Designing an antibody against a HotDog ACOT-type domain

The target is a HotDog ACOT-type domain-containing protein from unclassified Spirochaetota, possibly just one domain of it. The site spans several strands, neighbouring loops and part of a helix.

Target sequence: MSEEFGLTDRFVVMPREANHYGNVHGGEIMHAADNLAYLIASRYSRKNVVTAKVNELNFRAPVRIGDMVELDGRISRVGRSSMDITICIRAEKLKTGEVFEVADACFTMVAVDENGKPVPIKEK

Starting antibody Fv: VH: EVQLVQSGAEVKKPGSSVKVSCKASGYTILYSAMHWVRQAPGQSLEWIGYINTATGRTDYNQKFKNRATLTVDNPTNTAYMELSSLRSEDTAFYYCVNESEEGEYWGQGTLVTVSS VL: DIQLTQSPSTLSASVGDRVTITCRASESINENEPVDYTWFQQKPGKAPKLLMYATDYLQSGVPSRFSGSGSGTEFTLTISSLQPDDFATYYCQQDRILPYSFGQGTKVEVK

A model of the two together, with the target as the first chain:
């Protein structure tokens, strides 16, 4: 199956997700992206999946308390046991409607058995 | 029938470039990885790099990073490898290898001969 | 870079023999990272053909006499009962750590 498969997630930044300067910690964005990548890969494969590699996580702009973050993820590659999930991350200032690019990320997710050993996504 | 068909053998002079094509038929290469691998006569295999066919993102073996260029043309279902600044050591069979959900398919190989 | 070393380099065997080829990696791949080890068969004048992936999964159409195992730095390909079609050169590959790498090959030839 080569059809596009993806999910979009959204949340508003709360104070506990930010540092004392009011900027969202990069780790919070990374965690949200990893969760989205997990969801996409898990639903596509119907297998246990793990994050093997994070590629191209490049931050372009900070996100502040009160901004809405939108993560738009989709499968960009499917291999025998692995999947690449490309995630585009944008933010919106809710008072003004200004939308800006935050980061792009690519996660390599691997289908695994209960022992962590890679397994085929599609069995023949 | 699924297959990868590569362009024909080439004889090149040192310092020149070569571009090998790899056309897939019977399936789409979109949402997959196209790898390029070479094998000097009588030697083992050497990975050159790959391209993500959906995003165009590439990763190269550092040995080739400044000389190899991988591209894909999705409408024609064709991948390309260009290797510049050729040397006699680049004489080899060059293979395209598609890694996809459906499996792993190899092109027939393209002999590139670099003669002084 | 991960170096893969196969042993033996050449193996003489008869039809019906049990054949084992070993591939050793130059450094341990972290147990917390997924491992995908691959085996190829190549006959003269032909492109390599995928036999096994994910250490012990057979590619579609590959006879069940082929099996794979291994963990950490050592993986094996076993042919339980060698057939005439199995005289070929075999390569292992790791495709976890860039640059991806191949073993130097093991030639299985008639005794």

All structures here are predicted, and the outcomes are computed from them rather than measured. H: and L: mark the antibody's heavy and light chains, target residues have no prefix, and numbering is sequential along each chain. Each mutant is made from, and compared with, the incumbent, the best design so far.

Do H:Thr55 to Phe, H:Glu101 to Asp and L:Tyr53 to Phe make a better or a worse binder? A far worse one, by prediction. Originally, H:Thr55 grazes Ser76 and Thr86, H:Glu101 hydrogen-bonds to Tyr44 and the Val78 backbone, and L:Tyr53 rests against Arg80 and Pro120. The mutant cannot be placed reliably on the target, so the cause stays unknown.

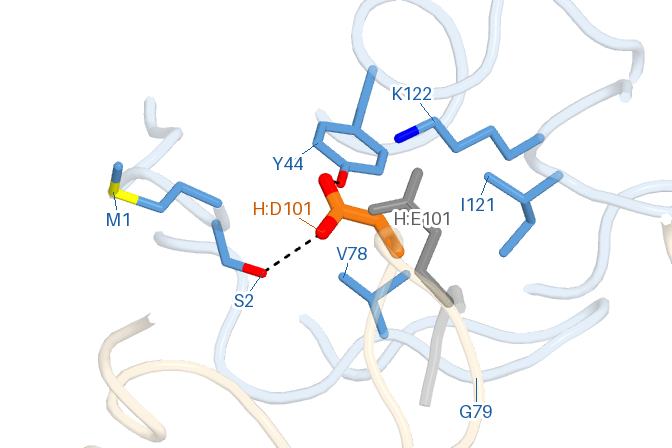
H:Glu101 to Asp near Tyr44, Val78 and Lys122, with the old side chain gray, the new one orange and target residues blue. Here and below, any dashes link polar atoms that lie close in one sampled model; the text follows the consensus of the predictions, so the two can differ.

Verdict on H:Asn52 to Thr, H:Glu104 to Asp and L:Arg96 to Trp? Predicted beneficial, making this the incumbent. H:Thr52 trades a hydrogen bond to Ser76 for packing against Arg77, H:Asp104 keeps the salt bridge to Arg80, and L:Trp96 lies against Ala52, whose backbone the arginine hydrogen-bonded. Elsewhere, H:Arg57 pairs with Asp84 and L:Asp36 with Arg80. Better charge pairing may contribute, but no single substitution can take the credit.

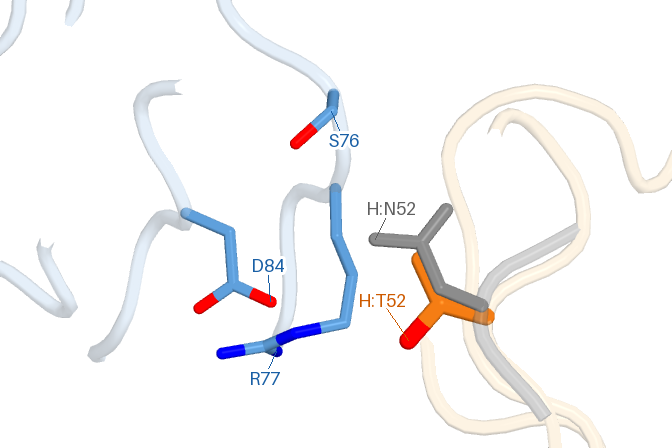
H:Asn52 to Thr beside Ser76, Arg77 and Asp84.

How do H:Glu101 to Lys and L:Pro34 to Gln affect recognition of the target? Predicted recognition suffers greatly. H:Lys101 still reaches Tyr44 and Val78, but puts positive charge beside an already basic surface. L:Gln34 meets Gly116 in place of proline's nonpolar partners Val50, Val110 and Pro118, and L:Asp36 loses its bridge to Arg80. Either substitution could be responsible.

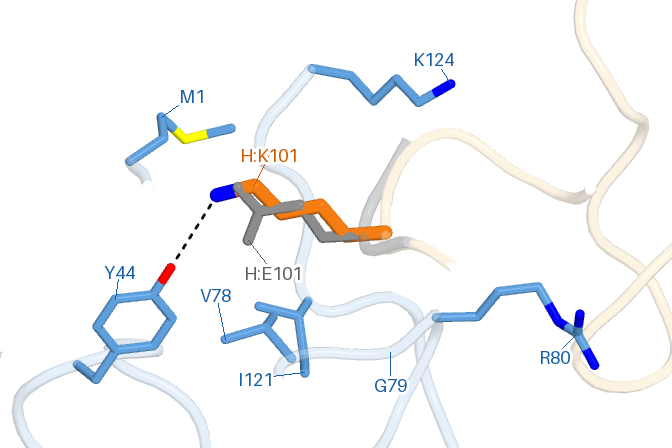
H:Glu101 to Lys among Tyr44, Val78, Arg80 and Lys124.

Is H:Ser100 to Asn beneficial, detrimental or neutral? Beneficial in the prediction, and it is carried forward. Both versions of this CDR-H3 residue only brush Val78, Gly79 and Arg80, while L:Pro34 slips away from Val50. The contacts do not explain the gain.

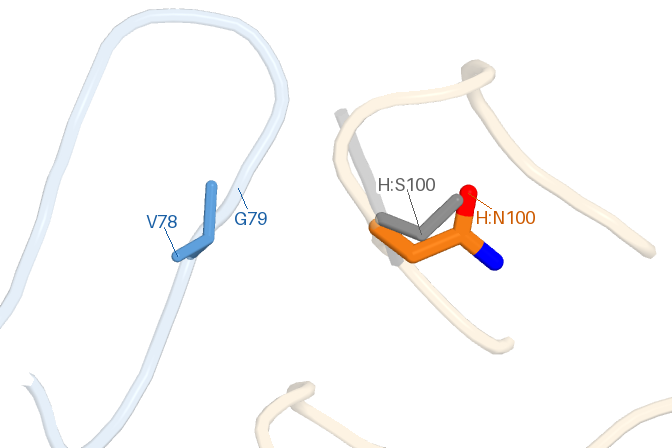
H:Ser100 to Asn next to Val78 and Gly79.

Would H:Tyr31 to Arg and L:Tyr57 to Arg give a better or a worse binder? A much worse one is expected. H:Arg31 keeps the Ser76 contact and the backbone hydrogen bond with Val78, exchanging Met1 for Phe5. L:Arg57 retains Val119 and Pro120, adding a salt bridge to Asp113 and a hydrogen bond to the Pro118 backbone. However, H:Glu99 loses its packing against Arg80, as does L:Ala54 against Pro118. Replacing aromatic rings with positive charges may cost more than the new bonds return.

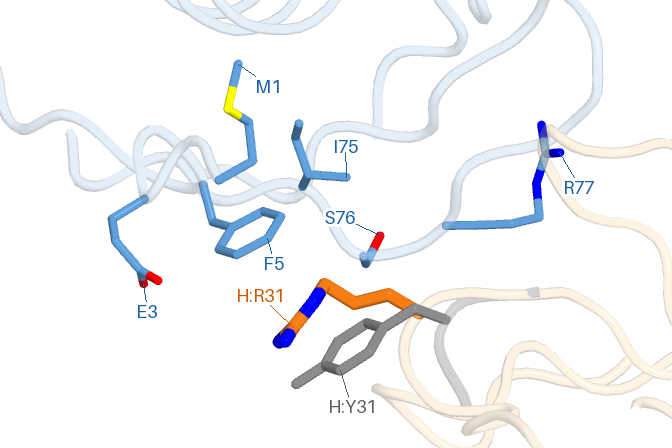
H:Tyr31 to Arg with Met1, Phe5, Ser76 and Arg77.

What is the verdict on L:Pro34 to Gly and L:Ile97 to Ala? Detrimental, as modelled. The proline ring in CDR-L1 sits against Pro118, whereas glycine, lacking a side chain, only skims Gly116 and Pro118. Neither L:Ile97 nor its replacement holds a steady target contact, so suspicion falls on the lost ring, though this pair cannot establish that.

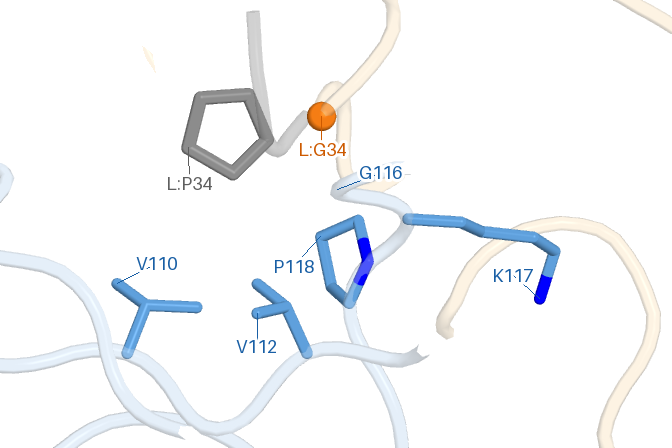
L:Pro34 to Gly facing Val110, Gly116 and Pro118.

What happens to recognition with L:Glu33 to Pro, L:Asp36 to Glu and L:Ile97 to Ala? Predicted recognition looks essentially the same, and the incumbent stays. Where L:Glu33 had no lasting partner, proline covers Val50, Ala52, Val110, Val112 and Pro118. L:Glu36 switches the salt bridge from Arg80 to Lys117, and L:Ala97 remains out of contact. L:Pro34 and L:Ala54 both lose Pro118, so gains and losses may cancel.

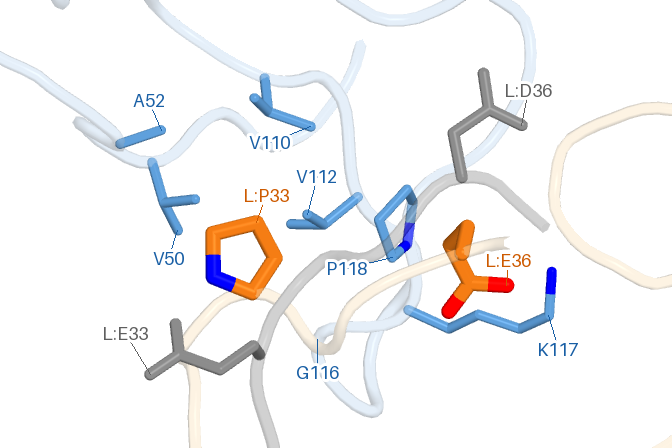
L:Glu33 to Pro and L:Asp36 to Glu with Val50, Val110, Lys117 and Pro118.

Which label fits L:Thr38 to Asn with L:Tyr57 to Val: beneficial, detrimental or neutral? Detrimental, by computation. L:Asn38 hardly reaches Arg80, like the threonine before it. In CDR-L2, tyrosine spans Val119 and Pro120, but the smaller valine covers only Pro120, a plausible source of the decline.

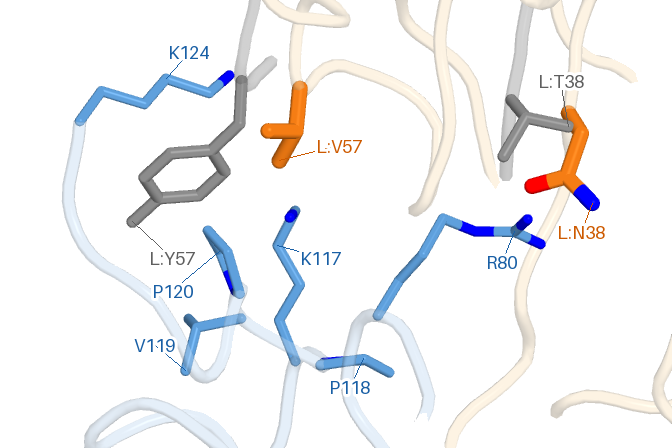
L:Tyr57 to Val and L:Thr38 to Asn near Arg80, Val119 and Pro120.

Is the binder better or worse with H:Asn100 to Asp, L:Trp96 to Arg and L:Ile97 to Gly? Worse, the prediction says. H:Asp100 remains at the fringe of Val78, Gly79 and Arg80, and L:Gly97, like isoleucine, has no steady partner. L:Arg96 gives up tryptophan's packing against Ala52 without a replacement. That loss may matter, though so might altered loop shapes.

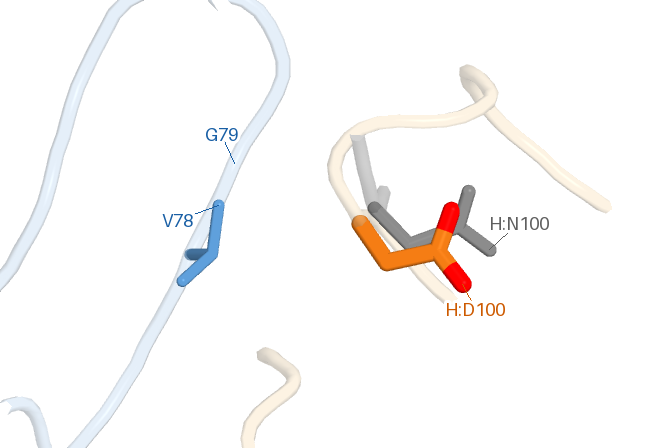
H:Asn100 to Asp beside Val78 and Gly79.

Verdict on H:Thr52 to Gln, H:Asn100 to Tyr and H:Glu102 to Met? Predicted to be strongly detrimental. H:Gln52 keeps Arg77 and adds hydrogen bonds to Ser76 and Asp84, while H:Tyr100 stays peripheral. Uncharged H:Met102 forfeits the packing and salt bridge with Lys122, and H:Arg57 no longer rests against Glu56. The lost charge pair or the added bulk could outweigh the new bonds.

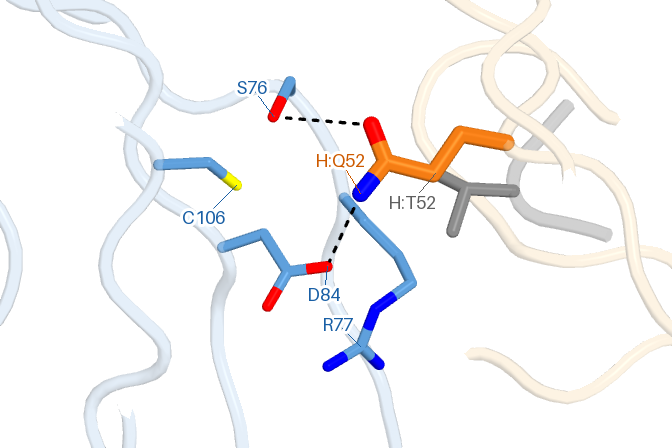
H:Thr52 to Gln among Ser76, Arg77, Asp84 and Cys106.

How does H:Thr52 to Tyr alone affect recognition? Modelled recognition suffers badly. Threonine in this CDR-H2 position nestles against Arg77, but with tyrosine no dependable arrangement of the complex emerges. The position probably has too little room for a large ring.

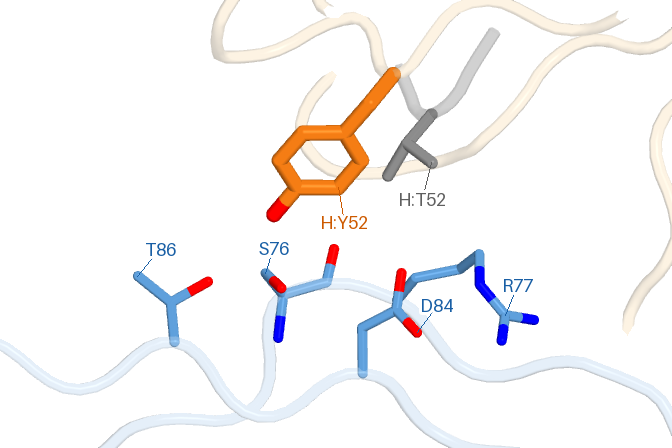
H:Thr52 to Tyr, laid onto the earlier design's pose, with Ser76, Arg77, Asp84 and Thr86.

Beneficial, detrimental or neutral: H:Asp104 to Glu with L:Leu58 to Ile? Highly detrimental, as computed. Either acid bridges to Arg80, and neither L:Leu58 nor its replacement steadily touches the target. The contacts leave this large drop unexplained.

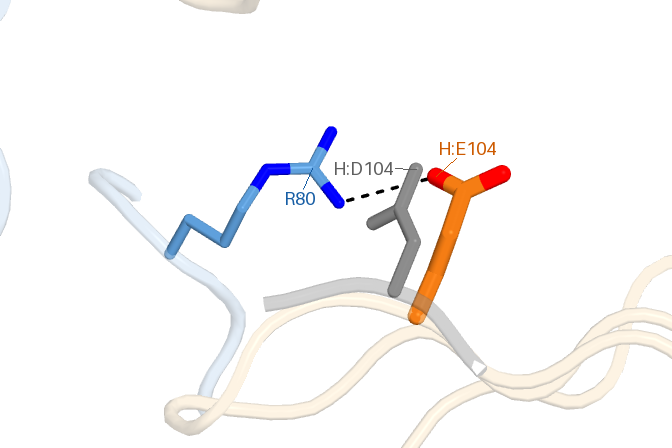
H:Asp104 to Glu beside Arg80.

Do H:Ala54 to Asp and L:Asp95 to Glu turn this into a better or a worse binder? A better one by prediction, and it becomes the incumbent. Alanine scarcely met Ser76, whereas H:Asp54 packs against it and forms a salt bridge with Arg74. L:Glu95 preserves the bridge to Arg80. The new charge pair is a likely contributor, even with H:Arg57 now close to the like-charged Arg77, but neither substitution is tested alone.

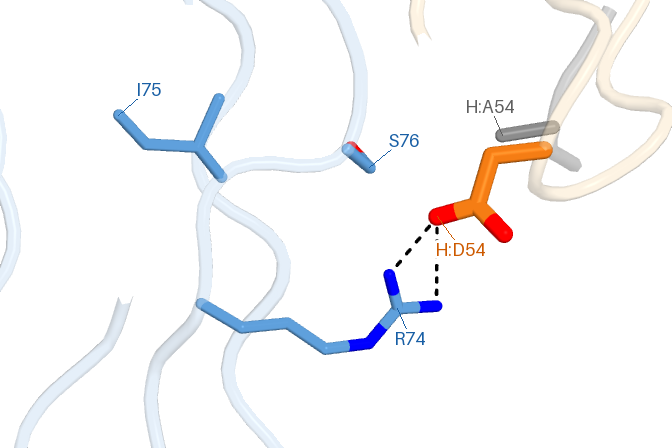
H:Ala54 to Asp alongside Arg74, Ile75 and Ser76.

And the verdict on H:Glu102 to Asp with L:Pro34 to Gly? Predicted detrimental. The shorter H:Asp102 keeps the salt bridge to Lys122 but no longer packs along it. L:Gly34 just grazes Pro118, where proline lay against both Val110 and Pro118. Thinner packing at either place may explain the result.

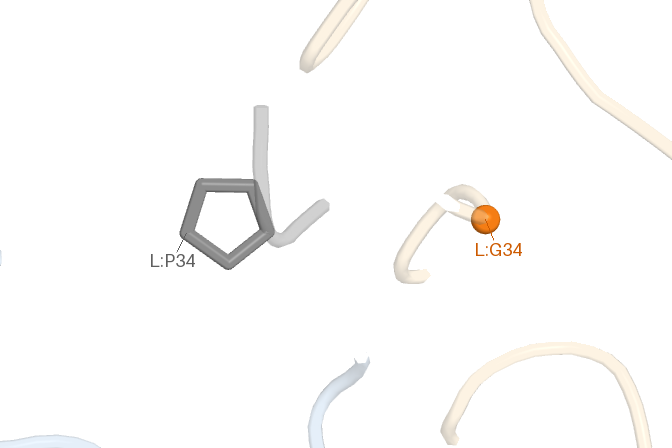
L:Pro34 to Gly, with the old binder laid onto the new pose and no target residue close enough to draw.

What does L:Pro34 to Gly do to recognition by itself? Predicted recognition suffers. Packing against Val110 and Pro118 dwindles to glancing contact with them and Gly116. This substitution is therefore enough to cause a decline, probably because proline supplies both nonpolar surface and loop stiffness.

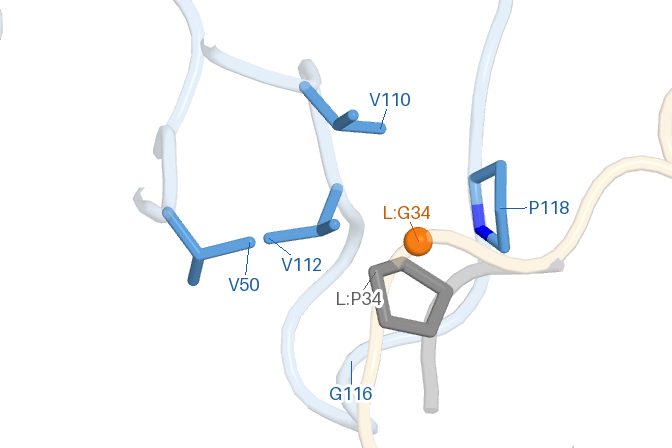
L:Pro34 to Gly near Val50, Val110, Val112 and Pro118.

Is L:Pro34 to Gly with L:Tyr100 to Trp beneficial, detrimental or neutral? Detrimental in the model. Glycine again gives up the packing against Val110 and Pro118, and L:Trp100 loses tyrosine's faint touch on Lys53. L:Trp96 gains Val110 and L:Thr38 hydrogen-bonds to Arg80, but H:Glu99 loses its bridge to that arginine. The new contacts apparently fail to compensate.

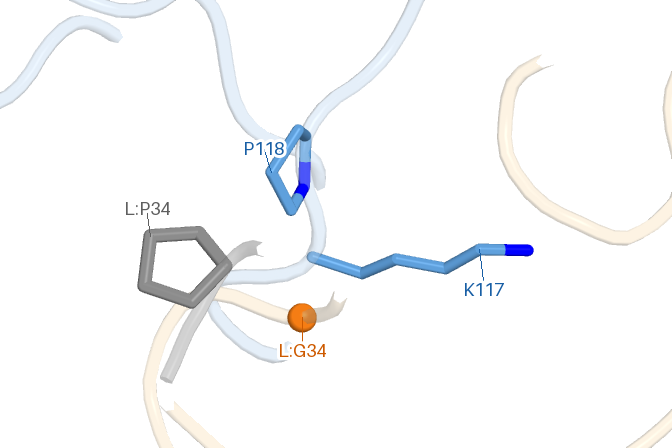
L:Pro34 to Gly near Lys117 and Pro118, with the old binder laid onto the new pose.

Which design comes out best? The one combining H:Asn52 to Thr, H:Ala54 to Asp, H:Ser100 to Asn, H:Glu104 to Asp, L:Asp95 to Glu and L:Arg96 to Trp. It is predicted to bind far better than the start, with a confidently modelled interface.

Its sequence: VH: EVQLVQSGAEVKKPGSSVKVSCKASGYTILYSAMHWVRQAPGQSLEWIGYITTDTGRTDYNQKFKNRATLTVDNPTNTAYMELSSLRSEDTAFYYCVNENEEGDYWGQGTLVTVSS VL: DIQLTQSPSTLSASVGDRVTITCRASESINENEPVDYTWFQQKPGKAPKLLMYATDYLQSGVPSRFSGSGSGTEFTLTISSLQPDDFATYYCQQEWILPYSFGQGTKVEVK

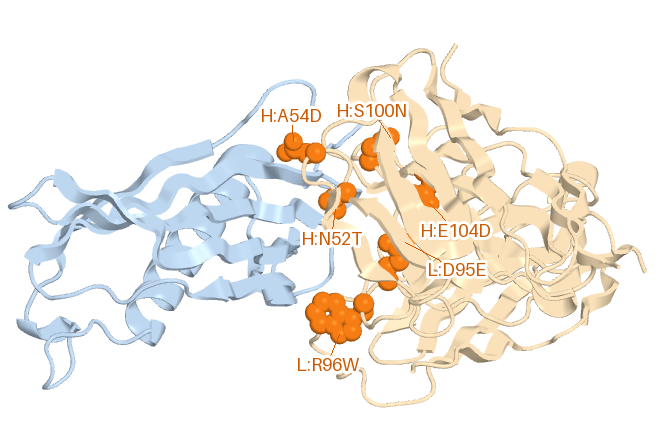
The whole final complex, with the target pale blue, the binder pale orange and side chains that differ from the start as orange spheres.

What does this target want from a binder? The predictions favor acids facing its basic residues: H:Glu99, H:Asp104, L:Asp36 and L:Glu95 around Arg80, H:Asp54 at Arg74, H:Glu102 at Lys122 and L:Asp56 at Lys117. They also favor rings on its nonpolar patches, with L:Pro34 on Val110 and Pro118, L:Tyr57 on Val119 and Pro120, and L:Trp96 on Ala52. H:Tyr31 holds the Val78 backbone, H:Glu101 bonds to Tyr44 and compact H:Thr52 fits against Arg77, while H:Asn100 is preferred for reasons unseen.

The clearest things to avoid are tyrosine in place of H:Thr52 and glycine in place of L:Pro34. Combined substitutions also argue against adding positive charge, and against assuming that Asp and Glu are interchangeable just because a salt bridge survives.